The chemical problem at this site on the target, a nuclear transport factor 2 family protein from a Deltaproteobacteria bacterium, was to cover a patch of methionine, leucine and phenylalanine side chains while accommodating the charged groups around it. The starting design, a 90-residue minibinder, approached it mainly with its second and third helices. All structures and binding outcomes here were computed, and none was measured.

Target sequence: MSDTSGALAADREFFKALTDGNGDALNRLLADDFILIDVMRGMEVAKTALVELVGSGQLKFESITPADVHERRYGPTAIVSGRTTMRMRFEQTSVTVQSRYVHIYIEDHGSWRMVSAQGTQIAEG

Starting binder: GKLSEEEIEEIFDELFKKSPSQGLLFLARIAAAKLAKESGGDPDAIISALFYVIGYYSSKDESEAYEEGKEFLRENPEEARAVIEKYLAQ

Folding the sequences together gives this model.
Amino acid sequence: MSDTSGALAADREFFKALTDGNGDALNRLLADDFILIDVMRGMEVAKTALVELVGSGQLKFESITPADVHERRYGPTAIVSGRTTMRMRFEQTSVTVQSRYVHIYIEDHGSWRMVSAQGTQIAEG
Amino acid sequence: GKLSEEEIEEIFDELFKKSPSQGLLFLARIAAAKLAKESGGDPDAIISALFYVIGYYSSKDESEAYEEGKEFLRENPEEARAVIEKYLAQ
Repeated sequence: MSDTSGALAADREFFKALTDGNGDALNRLLADDFILIDVMRGMEVAKTALVELVGSGQLKFESITPADVHERRYGPTAIVSGRTTMRMRFEQTSVTVQSRYVHIYIEDHGSWRMVSAQGTQIAEG
Repeated sequence: GKLSEEEIEEIFDELFKKSPSQGLLFLARIAAAKLAKESGGDPDAIISALFYVIGYYSSKDESEAYEEGKEFLRENPEEARAVIEKYLAQ
């Protein structure tokens, strides 16, 4: 049986929602007060902005490859950490970014919702 | 001739009133055009402009985003004209 619960499963669904451009799935996975600190500029990006950009296809995640993913749990809070290689596209411009990331989830009646995400660019190495 | 600053602002006003996201996309395209020119087409700079615009303006109420968006247009009229010609005027 596949792991269909817990923050690690939610994290896999999050990356899939990004690469699928699935704004509805993203909207369900994110808490209403979710903030992304973006890997490119370090700006705080609110849930509604991220959902719109992804769902409309304005920002495309052509691929996201996570690695070294692990979870630390503190009661109703779970912290998922890992690395990614991401290819992102806006208009005709694409970048490939390697990052270390932290995603913070809270448990809500058996479901885990992401409340915070931050990625830090790292050099290819 | 060239679109005036007032005409550029009228286009932004119409886009923003239809949807704040369309207004922000217009600003993001202008920021991307500006950074492409300044950076020699650096992809990191262009995509960073998207995140800058979305993060900066979406943290404000709509009235503030609109007024600051107009100021951004006044500071970047050449880029605004280029975006209008490329994406809005067919």

Each candidate was made from the best design so far, the incumbent, and compared with it. Mutations always refer to the binder.

## Candidate 1

With I to F at position 46 and I to T at position 54, predicted binding fell far below the incumbent's. The isoleucines had packed against target T93 and L53, respectively. The mutant could not be placed reliably, so added bulk and added polarity could not be told apart as causes.

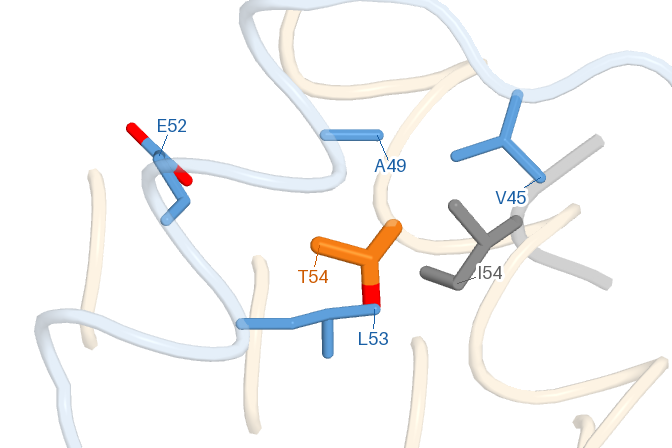
I to T at binder position 54 near target V45, A49, E52 and L53, with the old side chain gray, the new one orange and target residues blue. Each close-up shows one of several predicted models, with close polar atoms joined by dashes; a bond that most other predictions lack is treated as absent in the text.

## Candidate 2

The predicted effect of Y to E at position 52 was about neutral. Tyrosine had rested on target R41 and M43. Glutamate left M43 but formed a salt bridge with R41, while binder S48 lost its hydrogen bond to the target's M40 backbone. Gains and losses apparently balanced.

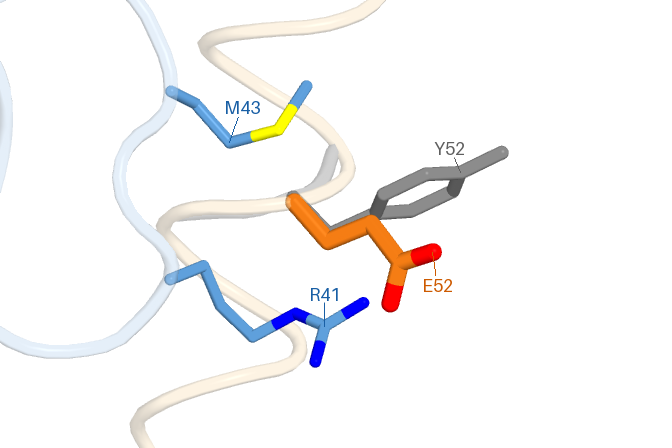
Y to E at binder position 52, with target R41 and M43.

## Candidate 3

After I to L at position 46 and I to S at position 54, the binder was expected to bind less tightly. No dependable complex emerged. Serine is small and polar, plausibly a poor partner for target L53, but the leucine may also have contributed.

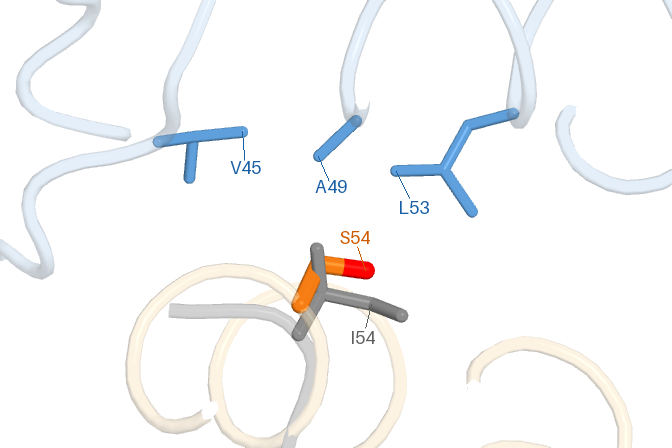
I to S at binder position 54, with target V45, A49 and L53.

## Candidate 4

S to W at position 48 was a large predicted regression. Serine had hydrogen-bonded to the target's M40 backbone, and the tryptophan mutant had no trustworthy binding mode. So close an approach to the main chain probably left no room for an indole ring.

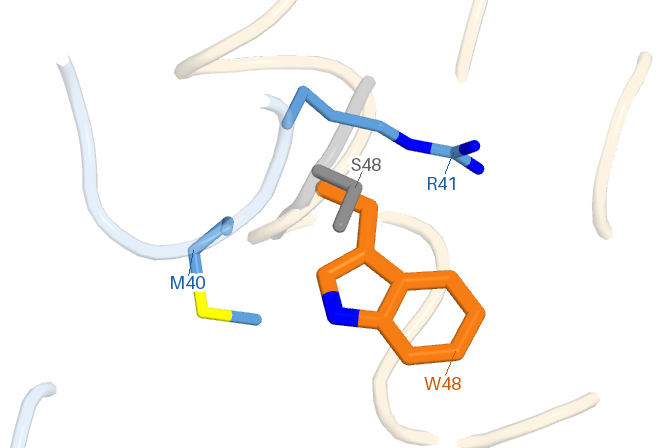
S to W at binder position 48, with target M40 and R41.

## Candidate 5

R to F at position 29 with F to D at position 51 reduced predicted binding. Position 29 traded a salt bridge with target E91 for packing on L53, S56, Q58 and F90, and the binder shifted. At position 51, phenylalanine had covered target D38, M40, L59 and M88. Aspartate paired with target R41 but left L59 and M88 and brought its negative charge near D38, a likely cost, though neither mutation was tested alone.

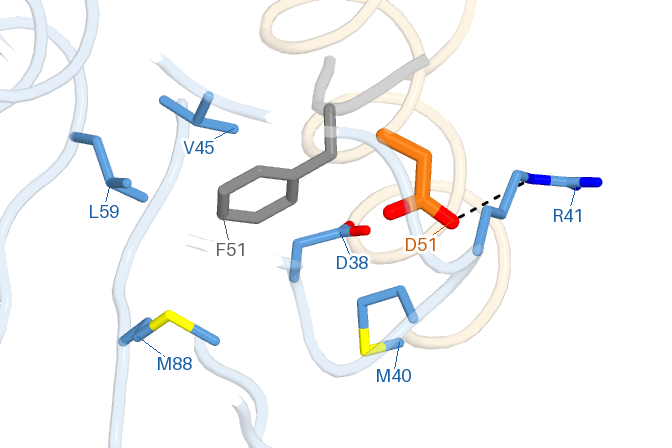
F to D at binder position 51, with target D38, M40, R41, L59 and M88.

## Candidate 6

With S to F at position 48 and Y to I at position 56, the binder was predicted to hold the target less tightly. Its placement was uncertain. Binder Y56 had only grazed target M43, so suspicion fell on another ring at position 48, without proof.

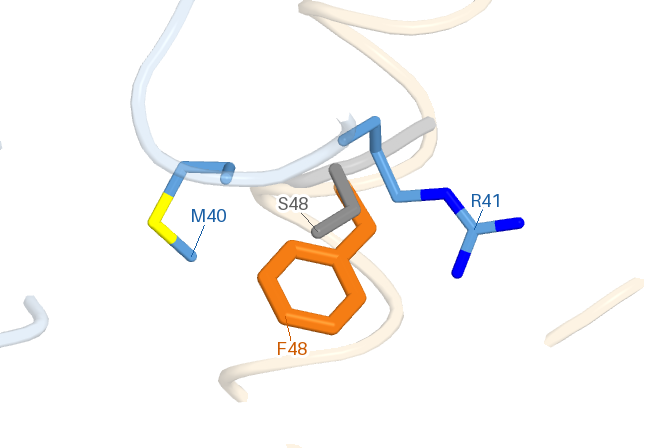
S to F at binder position 48, with target M40 and R41.

## Candidate 7

D to Q at position 44 with I to L at position 54 gave a predicted improvement, and both were carried forward. The positions kept their respective partners, target M40 and L53. Elsewhere, binder S21 gained hydrogen bonds to target T48, and binder I46 reached target F90. Removing a charge beside methionine or reshaping the hydrophobic side chain may have seated the binder better.

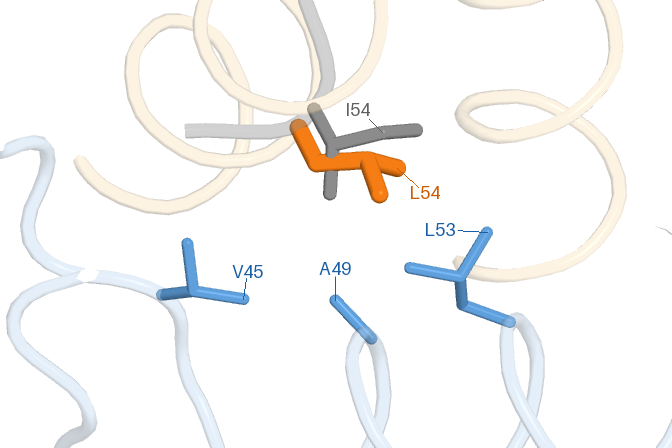
I to L at binder position 54, with target V45, A49 and L53.

## Candidate 8

S to G at position 48 strengthened predicted binding and joined the incumbent. Glycine gave up serine's hydrogen bond and only brushed target M40 and R41. Binder Q44 now met target V95, binder L54 met target A49, and binder S58 hydrogen-bonded to the target's A46 backbone, although binder S21 and Q22 lost some contact. Removing the side chain probably let the helix settle closer, consistent with the setbacks involving rings here.

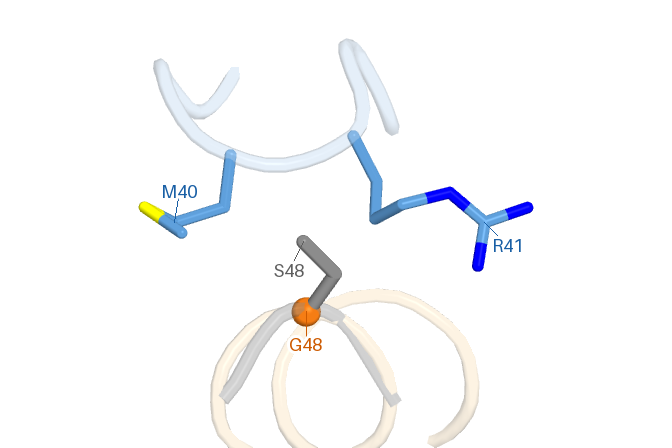
S to G at binder position 48, with target M40 and R41.

## Candidate 9

Following L to N at position 25 and F to P at position 51, much weaker binding was expected. Leucine had packed on target E52, L53 and Q58, whereas asparagine hardly reached the surface. Proline retained target D38 but lost M40, L53 and L59. Both mutations removed nonpolar contact, and proline may also have distorted the third helix.

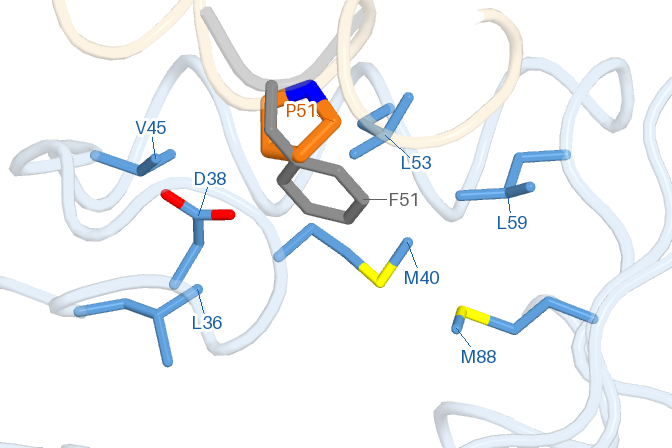
F to P at binder position 51, with target D38, M40, L53 and L59.

## Candidate 10

Q to K at position 22 was a computed improvement and became part of the incumbent. Glutamine had made only glancing contact with target E52. Lysine lay against it and formed a salt bridge, which apparently outweighed the loss of the one between binder R29 and target E91.

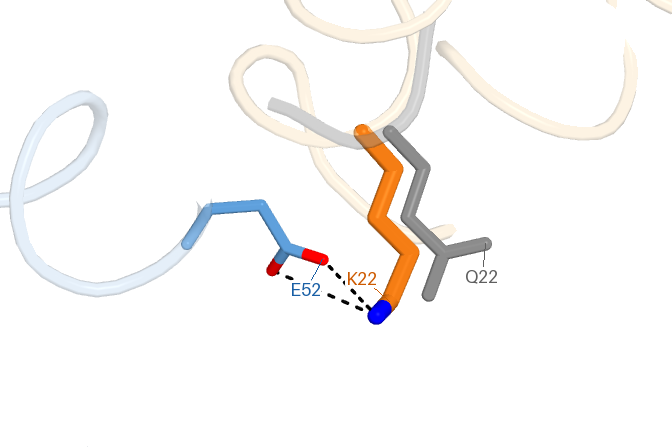
Q to K at binder position 22, with target E52.

## Candidate 11

The predicted effect of I to R at position 47 with L to N at position 54 was a large reduction, and no credible complex remained. Isoleucine had nestled among target M40, M88, T93, S94 and V95, and leucine against A49 and L53. Either a charge or an amide could have been costly on these largely nonpolar surfaces.

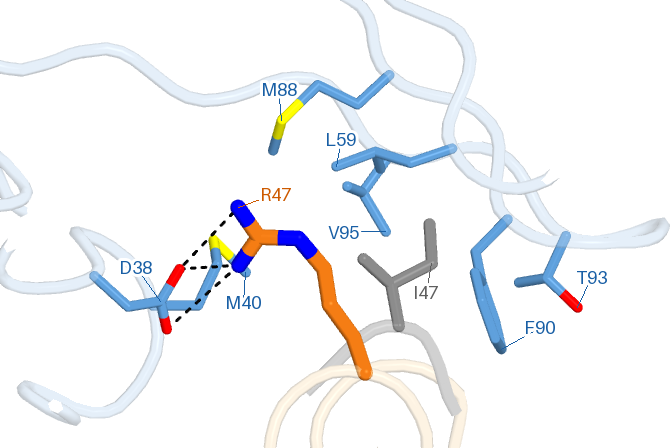
I to R at binder position 47, with target M40, M88, T93 and V95.

## Candidate 12

With L to E at position 25, the binder was expected to bind more weakly. The glutamate's backbone hydrogen-bonded to target Q58, and binder R29 regained target E91, but packing on target E52 and L53 disappeared. Together with the earlier asparagine, this suggested a need for a nonpolar side chain here.

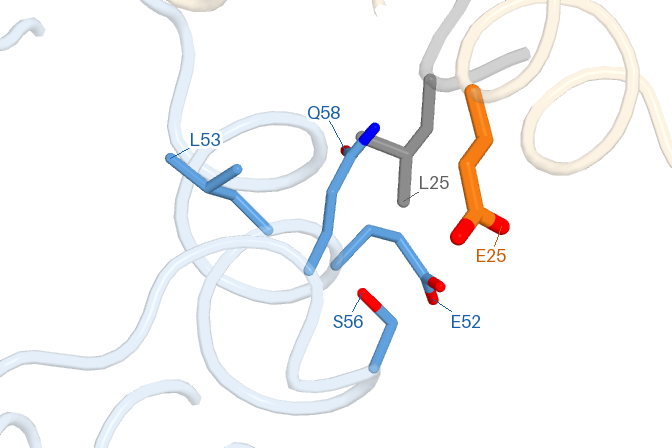
L to E at binder position 25, with target E52, L53 and Q58.

## Candidate 13

Q to E at position 44 with I to L at position 47 was a predicted regression. Position 44 moved from target V95 to M40. Leucine gained target F90 but lost M88, T93 and S94, and binder L54 left target A49. The restored negative charge, the altered branching or both may have been responsible.

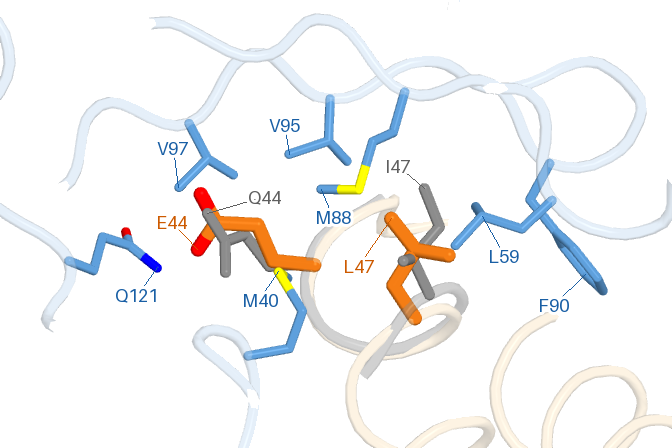
I to L at binder position 47 and Q to E at position 44, with target M40, M88, F90 and V95.

## Candidate 14

Y to E at position 52, now on the newer incumbent, left predicted binding about the same. Packing on target R41 and M43 gave way to a salt bridge with R41, and binder S21 gained a hydrogen bond to target E52. Ring packing and charge pairing again seemed interchangeable, and the tyrosine stayed.

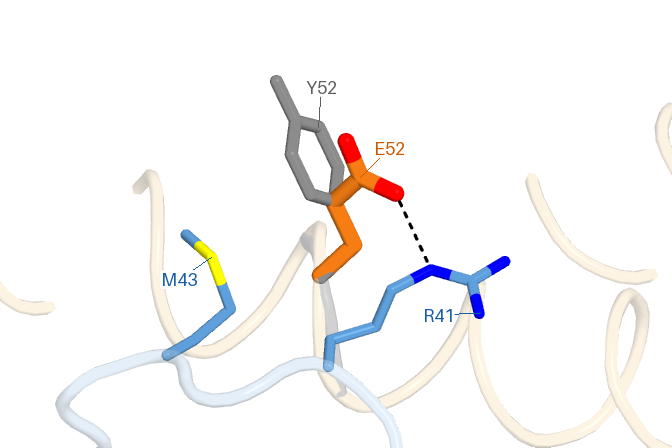
Y to E at binder position 52, with target R41 and M43.

## Candidate 15

After I to F at position 47, the binder was predicted to bind far less tightly. Phenylalanine kept isoleucine's partners and added target L59, R89 and F90. However, binder Q44, I46 and L54 lost their contacts with target V95, F90 and A49, respectively. The ring probably propped the helix away, gaining local contact at its neighbours' expense.

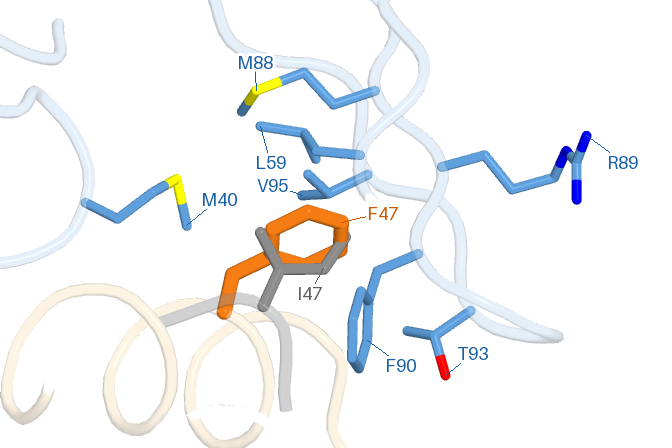
I to F at binder position 47, with target M40, L59, M88, R89 and F90.

## Candidate 16

K to S at position 86 made no clear predicted difference and was not kept. Lysine's salt bridge with target E91 vanished, and serine found no lasting partner. Binder R29 took over the pairing with E91, which may have compensated.

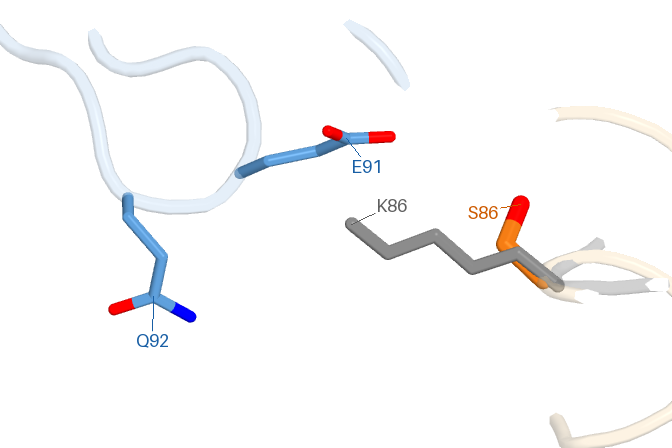
K to S at binder position 86, with target E91 and Q92.

## Candidate 17

S to Y at position 21 sharply reduced predicted binding. Serine had sat against target T48 and E52. Tyrosine kept both, added A49 and hydrogen-bonded to T48, while binder S58 lost its bond to the target's A46 backbone. Crowding was possible, but the contacts did not explain so large a drop.

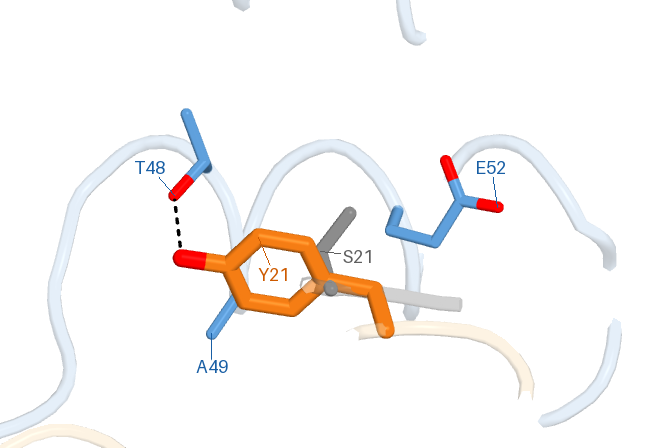
S to Y at binder position 21, with target T48, A49 and E52.

## The final design

Candidate 10 was the best overall, carrying Q to K at position 22, D to Q at 44, S to G at 48 and I to L at 54. It had a confidently modelled interface and was predicted to bind far better than the starting design.

Final binder: GKLSEEEIEEIFDELFKKSPSKGLLFLARIAAAKLAKESGGDPQAIIGALFYVLGYYSSKDESEAYEEGKEFLRENPEEARAVIEKYLAQ

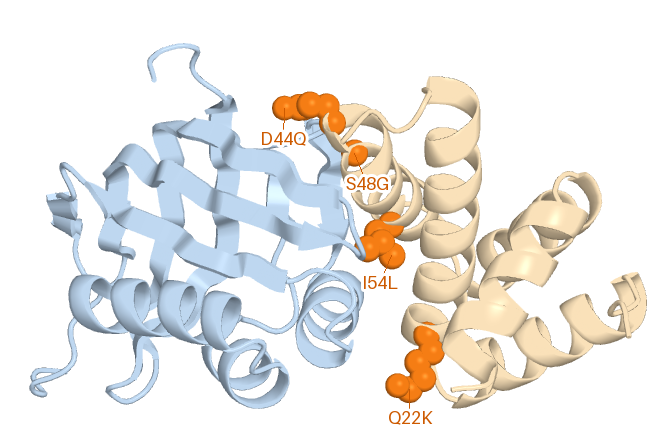
The final complex, with the target pale blue, the binder pale orange and side chains that differ from the start shown as orange spheres.

## What this target wants

The predictions favored a well-fitted hydrophobic face: isoleucine at binder position 47 against target M40, M88 and V95, phenylalanine at 51 against M40, L53 and L59, and leucines at 25 and 54 against L53. Binder I46 and L50 covered target F90. The preferences at 51 and 54, like that for neutral glutamine at 44, rested on paired mutations and were less certain.

Around this face, the predictions favored glycine at binder position 48, serine over tyrosine at 21, and lysine at 22 to pair with target E52. Position 52 accepted tyrosine or glutamate beside target R41, and the lysine at 86 appeared dispensable. They argued against polar or charged replacements in the hydrophobic face, and against aromatic rings at 21, 47 and 48, even where a ring added contacts.